Reshaping a minibinder's interface with an Aureobasidium protein

The target, a Cryptic loci regulator 2 N-terminal domain-containing protein from Aureobasidium: MSTIKVDLSAPIYPSDGTGIVPNKPNERVEPDDEILRALSHALNRKMREAAKAGIIALRDELGTAEYDFVGNLPSGYTYVRRGRAAPDTRRDIRIYGHPSGGFFESGAKFMPHVVAMMMLYPSYCCCKLCEQMRAIDARA

The starting binder, an 80-residue helical miniprotein: NEKEKEEAIAEAKELAKEFFKEKGLESIEPTPDLMNELASYILEKIKRPIDRKTLAMIILTMWFIFEEERKEKEEEEKKQ

This is the structural model for those sequences.
Amino acid sequence: MSTIKVDLSAPIYPSDGTGIVPNKPNERVEPDDEILRALSHALNRKMREAAKAGIIALRDELGTAEYDFVGNLPSGYTYVRRGRAAPDTRRDIRIYGHPSGGFFESGAKFMPHVVAMMMLYPSYCCCKLCEQMRAIDARA
Amino acid sequence: NEKEKEEAIAEAKELAKEFFKEKGLESIEPTPDLMNELASYILEKIKRPIDRKTLAMIILTMWFIFEEERKEKEEEEKKQ
């Protein structure tokens, strides 16, 4: 089985400039490798399902190899956890850095943006933040 | 040119939304077989030229998007 390594930090992608995280006592910056592993898992699950179902459009362009997101998130993006004191051990995550100034609430919600970046089509991304930003720009 | 590519992507995205609406599946989690049918639907209906890399990006990104929209709708329905 071959593995394709993808470093989202290698190209320069649009961001809100700094990866600024709101200064809140319950938010902590986390290592990028944790979210990158979650993204790899999410993508590889889809690619395995696509291969099993014989989705030619995906197989021809993305192959049948497994993907491994390595390195860092794109410059200006920050992976944040919102820690909570006991007894609540649930954690929220946020991925800041999108050029709209918004954030993603989960790896799964980030995945459409990740795919666009990985395929080098970030300006054509269909994620909610990108669509909202384009709608605002079109009104101006 | 870049404007033509943007228009093709916008058309393909709207076709994807129409596909799920016509199937009566606008709020369910898409299956791999359904995404394969979506690829065929887009190719059959799209009027603008679309390259294979762009189609692949749309199929994969719309898969994640529809999956998340279904989960959000289920959560909203549980609030009632």

The site was a largely nonpolar patch formed by the target's I55, L58, P112, V115 and M119, bordered by charged K46, E49, E61 and K109 and by a loop carrying Y121, Y124 and C126. The binder laid its third helix across the patch, while its first helix met that loop and its second approached target E49 and I55.

Every structure and binding outcome here was computed rather than measured. Each candidate added edits to the reference, the best design up to then, beginning with the starting binder.

Grafting T61→V/F64→V/E72→G onto the reference loosened its predicted grip. In the third helix, F64 had reached target A42, K46, M111, P112 and V115, but the smaller valine reached only K46 and P112. V61 kept threonine's contacts, while G72 gave up a salt bridge to target K109. Lost nonpolar surface and lost charge pairing were both plausible costs.

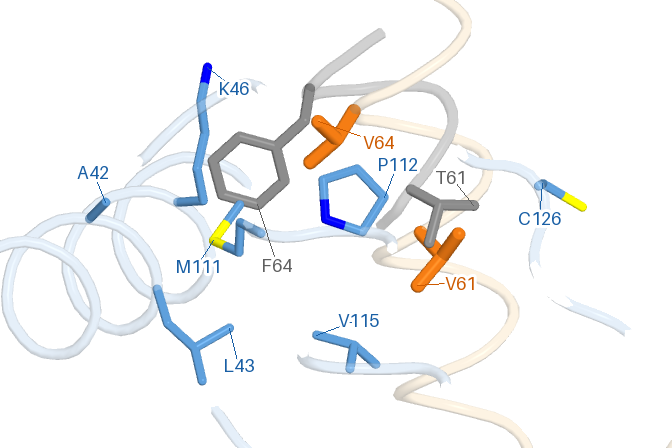
Binder edits F64→V and T61→V near target K46, P112 and V115, with old side chains gray, new ones orange and target residues blue. The close-ups each come from a single predicted structure, whose polar contacts are dashed; only those that persist from model to model count as bonds in the text.

With K53→F/M57→A/I59→V in place, predicted binding was weaker. Early in the third helix, phenylalanine could not reproduce K53's hydrogen bond to the target's M119 backbone. A57 lost methionine's reach to target A116, Y121 and Y124, and V59 only grazed target L58, suggesting a less filled interface.

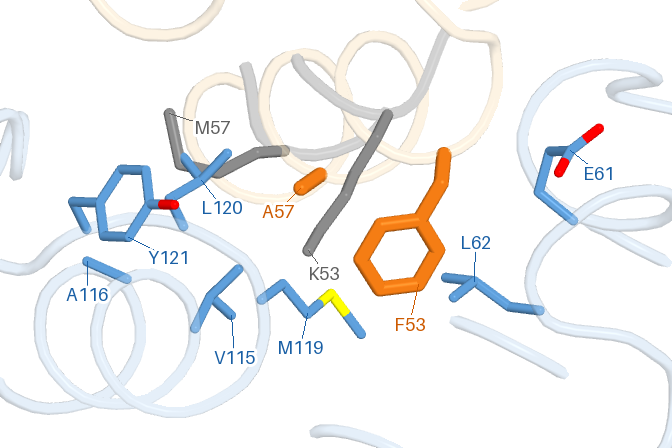
Binder edits M57→A and K53→F near target M119, L120 and Y121.

K53→Q/M57→L/I65→L left predicted affinity about the same. Glutamine kept the hydrogen bond to the target's M119 backbone and added one to Y121. L57 still covered target A116, M119 and Y121, and L65 retained P112 and C126. These similar side chains apparently did similar jobs, and the reference stayed.

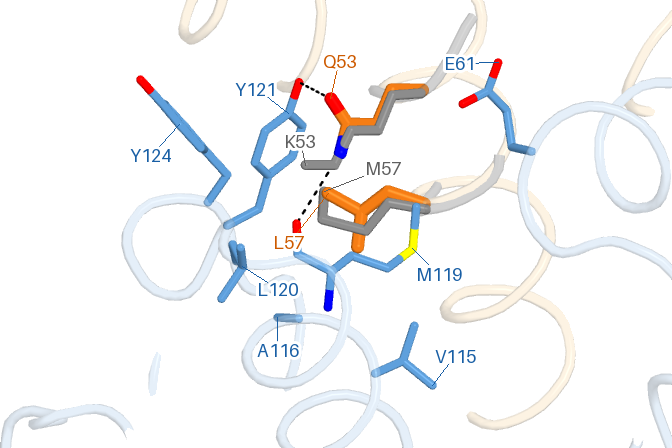
Binder edits M57→L and K53→Q near target A116, M119 and Y121.

The binder with K53→L/W63→L/E67→D also roughly matched the reference in predicted binding and was set aside. D67 preserved the salt bridge to target K46. Yet L53 lost the backbone hydrogen bond, and L63 touched only target I55, where tryptophan had also covered K46, E49, A50 and L58. New contacts elsewhere, including binder E2's hydrogen bond to target Y121, may have compensated.

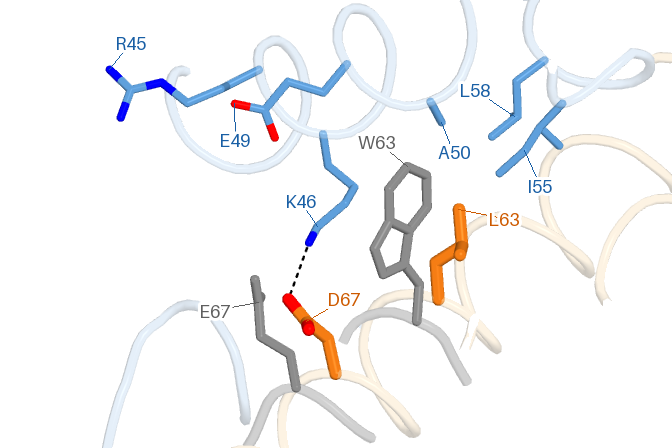
Binder edits W63→L and E67→D near target K46, E49 and I55.

Adding P32→M/L55→S/E72→D greatly loosened the predicted grip. In the second helix, M32 touched target A53 where proline had touched E49. S55 lost leucine's faint contact with target A57, and D72 kept its salt bridge. Binder E67 ended up near the like-charged target E49, but these modest changes did not readily explain so large a drop.

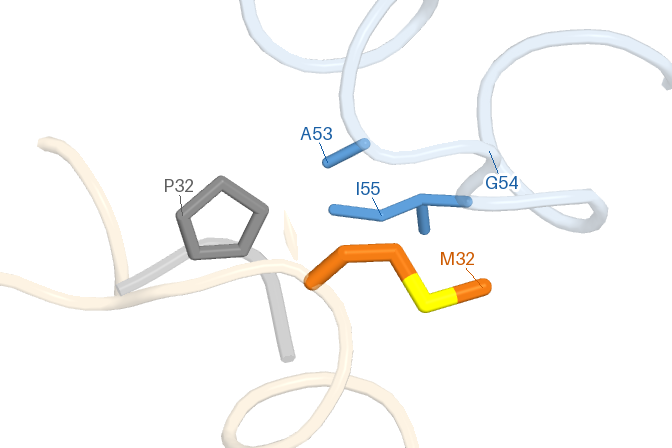
Binder edit P32→M near target A53, G54 and I55, with the old binder laid onto the new pose.

With P32→G/R52→P/I65→V in place, predicted binding was stronger. G32 made a backbone hydrogen bond to target E49, perhaps because a residue without a side chain allowed a closer approach. P52 still touched target E61 without arginine's salt bridge, and proline often suits the start of a helix, where it sat. V65 kept target P112 but lost C126. Binder N36 also gained a hydrogen bond to the target's A53 backbone, and binder D51 one to Y121. The edits were carried forward together as the new reference.

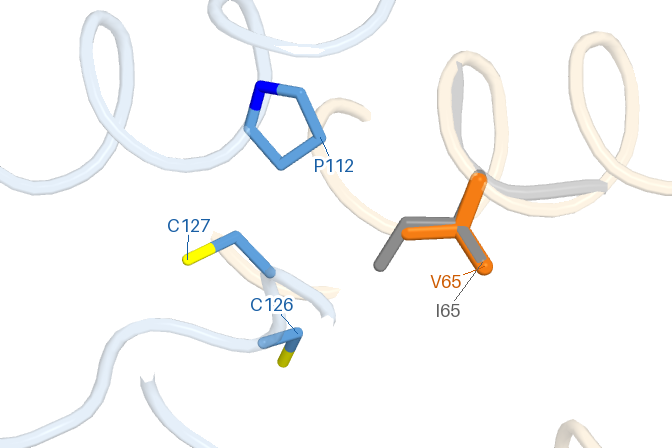
Binder edit I65→V near target P112, C126 and C127.

E2→Q/L55→I/F64→M lowered predicted affinity sharply. In the first helix, Q2 replaced a hydrogen bond to target Y124 with simple contact. I55, branched close to its backbone, only brushed target A57, and flexible M64 missed target A42. Binder G32's hydrogen bond vanished too, so several small losses may have accumulated.

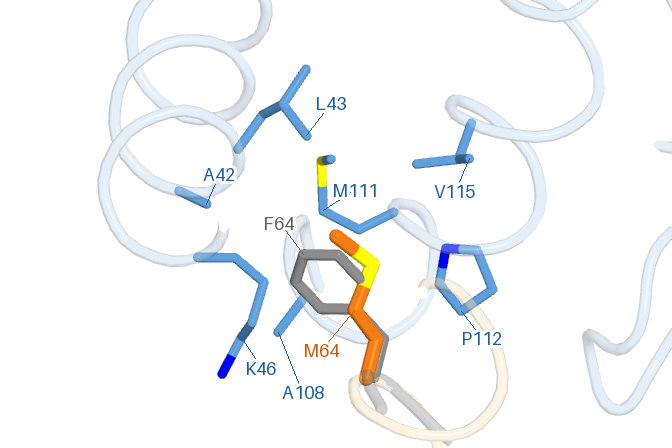
Binder edit F64→M near target A42, K46, M111 and V115.

The binder with M35→L/P52→R/V65→I was predicted to underperform the reference. L35 sat more snugly against target I55 and I65 regained target C126, but R52 did not recover its salt bridge. The hydrogen bonds from binder G32, N36 and D51 were lost, although N36 found another to target G54. The added nonpolar contact apparently did not make up the difference.

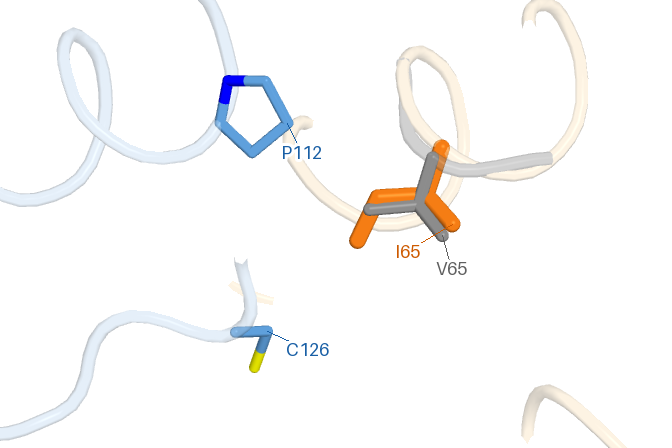
Binder edit V65→I near target P112 and C126.

Grafting on S27→G/P52→R/T61→E weakened the predicted grip. Loop position 27 had no lasting target contact either way. R52 regained its salt bridge to target E61, and the binder's new E61 hydrogen-bonded to the target's C126 backbone. However, that glutamate put a charge against nonpolar target P112 and V115, probably at a cost in shed water, and binder K13 lost its salt bridge to target E131.

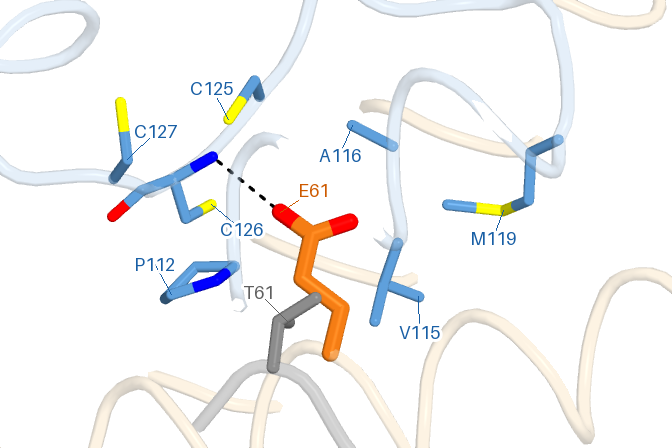
Binder edit T61→E near target P112, V115 and C126.

With K5→F/I59→V/F64→Y in place, modelled binding was weaker. F5 lost lysine's hydrogen bond to target Y121 and its contact with Y124, while V59 still met target L58. Y64 lost target A42 and V115, suggesting that its hydroxyl fitted poorly in this nonpolar recess. Binder G32 and N36 lost their hydrogen bonds as well.

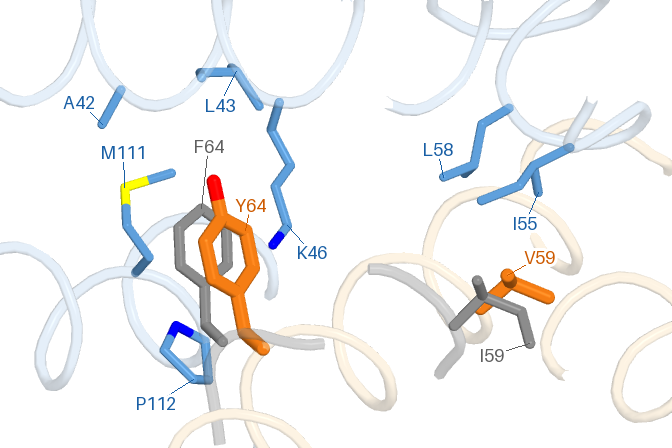
Binder edits F64→Y and I59→V near target A42, K46, L58 and M111.

K53→S/L60→W/W63→R cut predicted affinity drastically, and no reliable bound arrangement emerged. The new contacts were therefore unknown. Tryptophan may have been too bulky where L60 had nestled against target L43 and V115, arginine would have brought positive charge near target K46, and serine was probably too short to reach target M119.

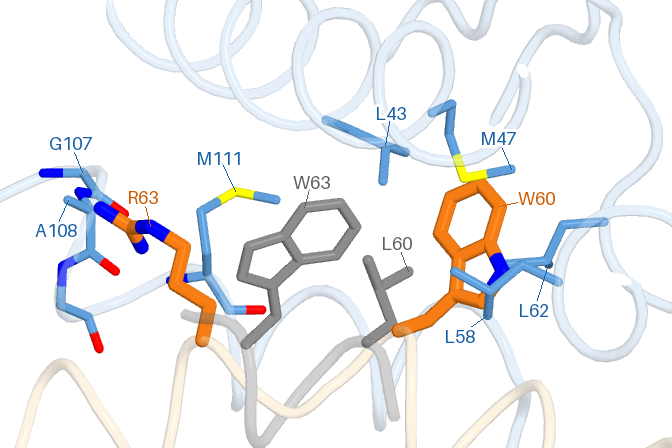
Binder edits L60→W and W63→R near target L43, M47 and L58, with the variant laid onto the earlier design's pose.

The binder with K5→E/P52→R/F64→Y fell short of the reference in predicted binding. E5 touched target Y121 but lost the hydrogen bond and Y124, and R52 formed no salt bridge. Y64 again missed target A42 and V115, strengthening the suspicion about its hydroxyl without isolating it.

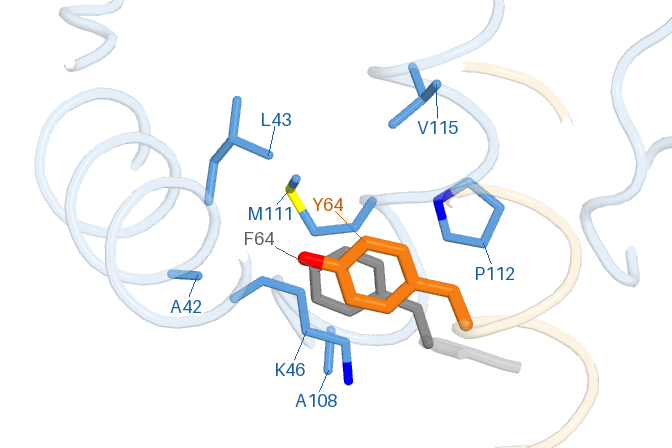
Binder edit F64→Y near target A42, M111 and V115.

Introducing K13→Y/K53→Y/F64→I loosened the predicted grip. Y13 lay against target Y124 and C126 but surrendered the salt bridge to E131. Y53 traded target M119 and Y121 for L62, and I64 reached neither target A42 nor V115. Being nonpolar was apparently not enough to reproduce phenylalanine's fit.

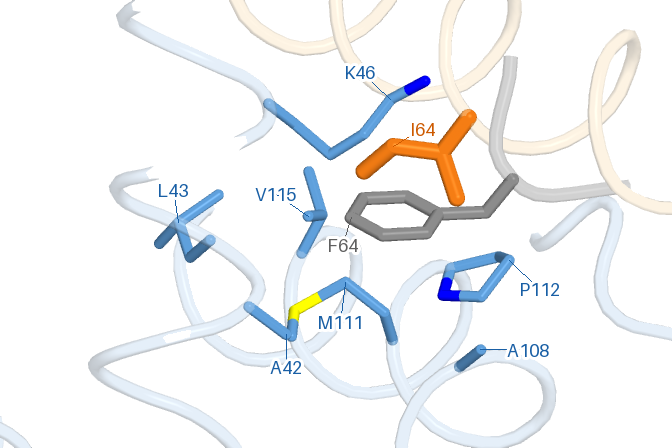
Binder edit F64→I near target A42, M111 and V115.

With K13→M/P52→R/W63→M in place, predicted binding was weaker. Uncharged M13 kept target C126 but could not pair with E131, and R52 merely touched target E61. M63 covered less than tryptophan, losing target E49 and L58. Since an earlier candidate had tolerated leucine there, the lost salt bridge or the renewed loss of binder G32's and N36's hydrogen bonds may have mattered more.

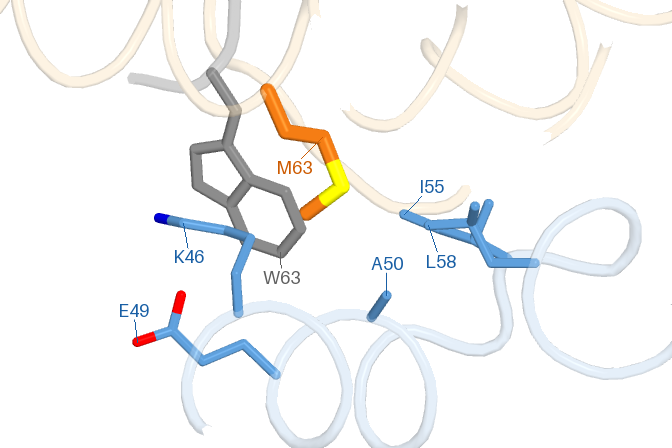
Binder edit W63→M near target K46, E49, A50 and L58.

K5→I/I9→V/I58→V raised predicted affinity. I5 gave up lysine's hydrogen bond but lay against both target Y121 and Y124, a good match of nonpolar side chain and aromatic rings. V9 only skimmed target Y124 and C126, and V58 made no lasting contact. Trimming these side chains may have let the helices settle, since binder M57 gained target Y124 and binder L60 gained target L58. This candidate became the reference with all its edits.

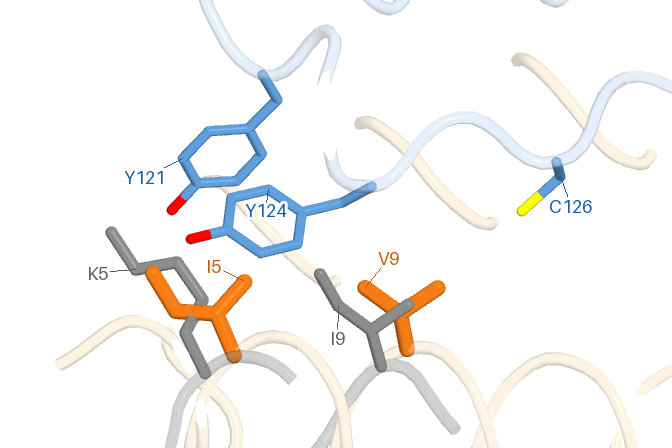
Binder edits K5→I and I9→V near target Y121, Y124 and C126.

The binder with I5→V/E67→P/E68→S was predicted to bind far more weakly than the reference. V5 retained both target tyrosines, but P67 lost the salt bridge to target K46, and S68 scarcely reached target A108 and K109. Proline within a helix also removes a backbone hydrogen bond, so it may have distorted the main binding helix.

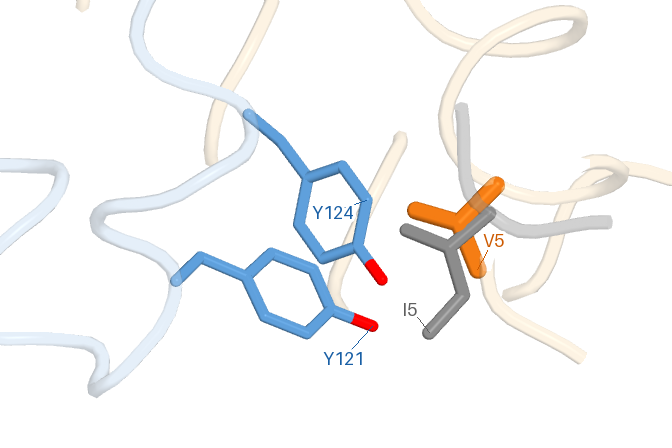
Binder edit I5→V near target Y121 and Y124.

Grafting on M35→L/P52→R/T61→E loosened the predicted grip. L35 made firmer contact with target I55, R52 paired with target E61, and binder E61 again hydrogen-bonded to the target's C126 backbone. But the binder shifted, and its I5 and E6 left target Y124. Accommodating a charge beside target P112 and V115 may have cost more than the new bonds returned.

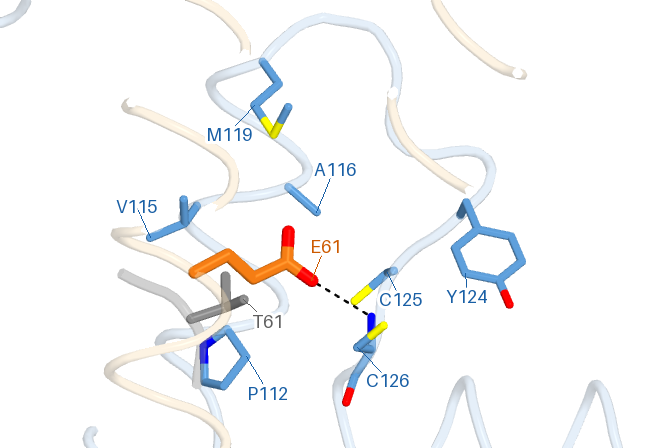
Binder edit T61→E near target P112, V115 and C126.

With D33→F/D51→W/M62→L in place, predicted binding was about the same, and the reference stayed. F33 and W51 only grazed target A53 and Y121 respectively, as the aspartates had, while L62 kept methionine's contact with target C126. Large rings at the rim apparently found little to bury against.

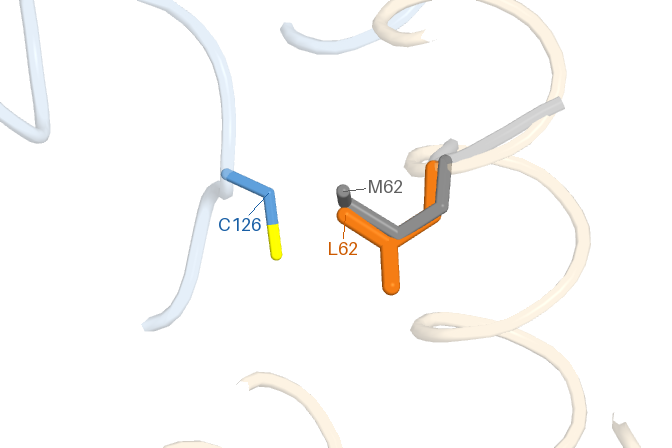
Binder edit M62→L near target C126.

I5→W/N36→Y/T54→F lowered predicted affinity. W5 made only a glancing contact with target Y124, where isoleucine had met both tyrosines. Y36 lay against target G54 and I55 but lost the hydrogen bond to A53's backbone, and F54 exchanged a hydrogen bond to target Y121 for contact with Y121 and Y124. Bulk seemed a poor substitute for well-placed polar groups.

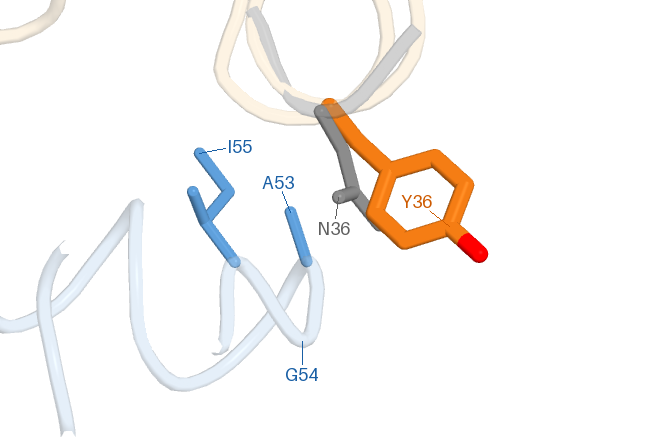
Binder edit N36→Y near target A53, G54 and I55.

The best design combined P32→G/R52→P/I65→V with K5→I/I9→V/I58→V. It was predicted to bind far better than the starting binder, with a confidently modelled interface.

Its sequence: NEKEIEEAVAEAKELAKEFFKEKGLESIEPTGDLMNELASYILEKIKRPIDPKTLAMVILTMWFVFEEERKEKEEEEKKQ

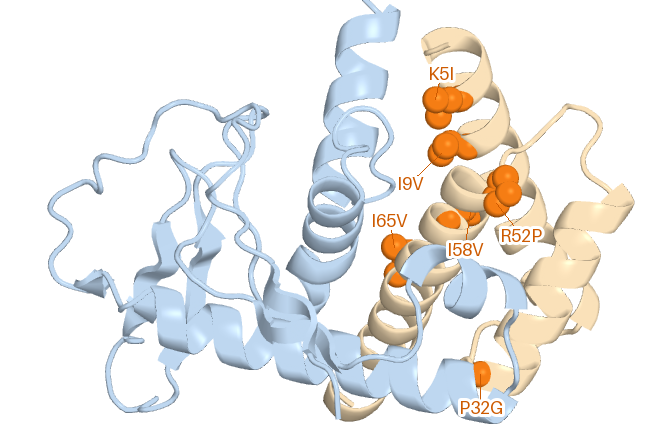
The whole final complex, with the target pale blue, the binder pale orange and side chains that differ from the start as orange spheres.

Because edits always came in groups, preferences at single positions remained inferences. The predictions favored an intact third helix with a mostly nonpolar face: binder M57 against target M119 and Y121, I59 and L60 against target L58, uncharged T61 against target P112 and V115, and F64 spanning target A42, M111 and V115. Every candidate that replaced binder F64 or L55 fared worse, whereas leucine was tolerated in combinations at binder positions 53, 57, 62 and 63.

Around that core, the predictions favored a medium-sized nonpolar residue at binder position 5 against the target's tyrosines, G32 and N36 hydrogen-bonding to target E49 and A53, and proline at 52 with small valines at 9, 58 and 65. The best design also kept complementary charges, with binder K13 opposite target E131, and E67 and E72 opposite target K46 and K109. The predictions argued against charge at binder position 61, crowding at 60, proline deep in the third helix, and trading hydrogen bonds for aromatic bulk.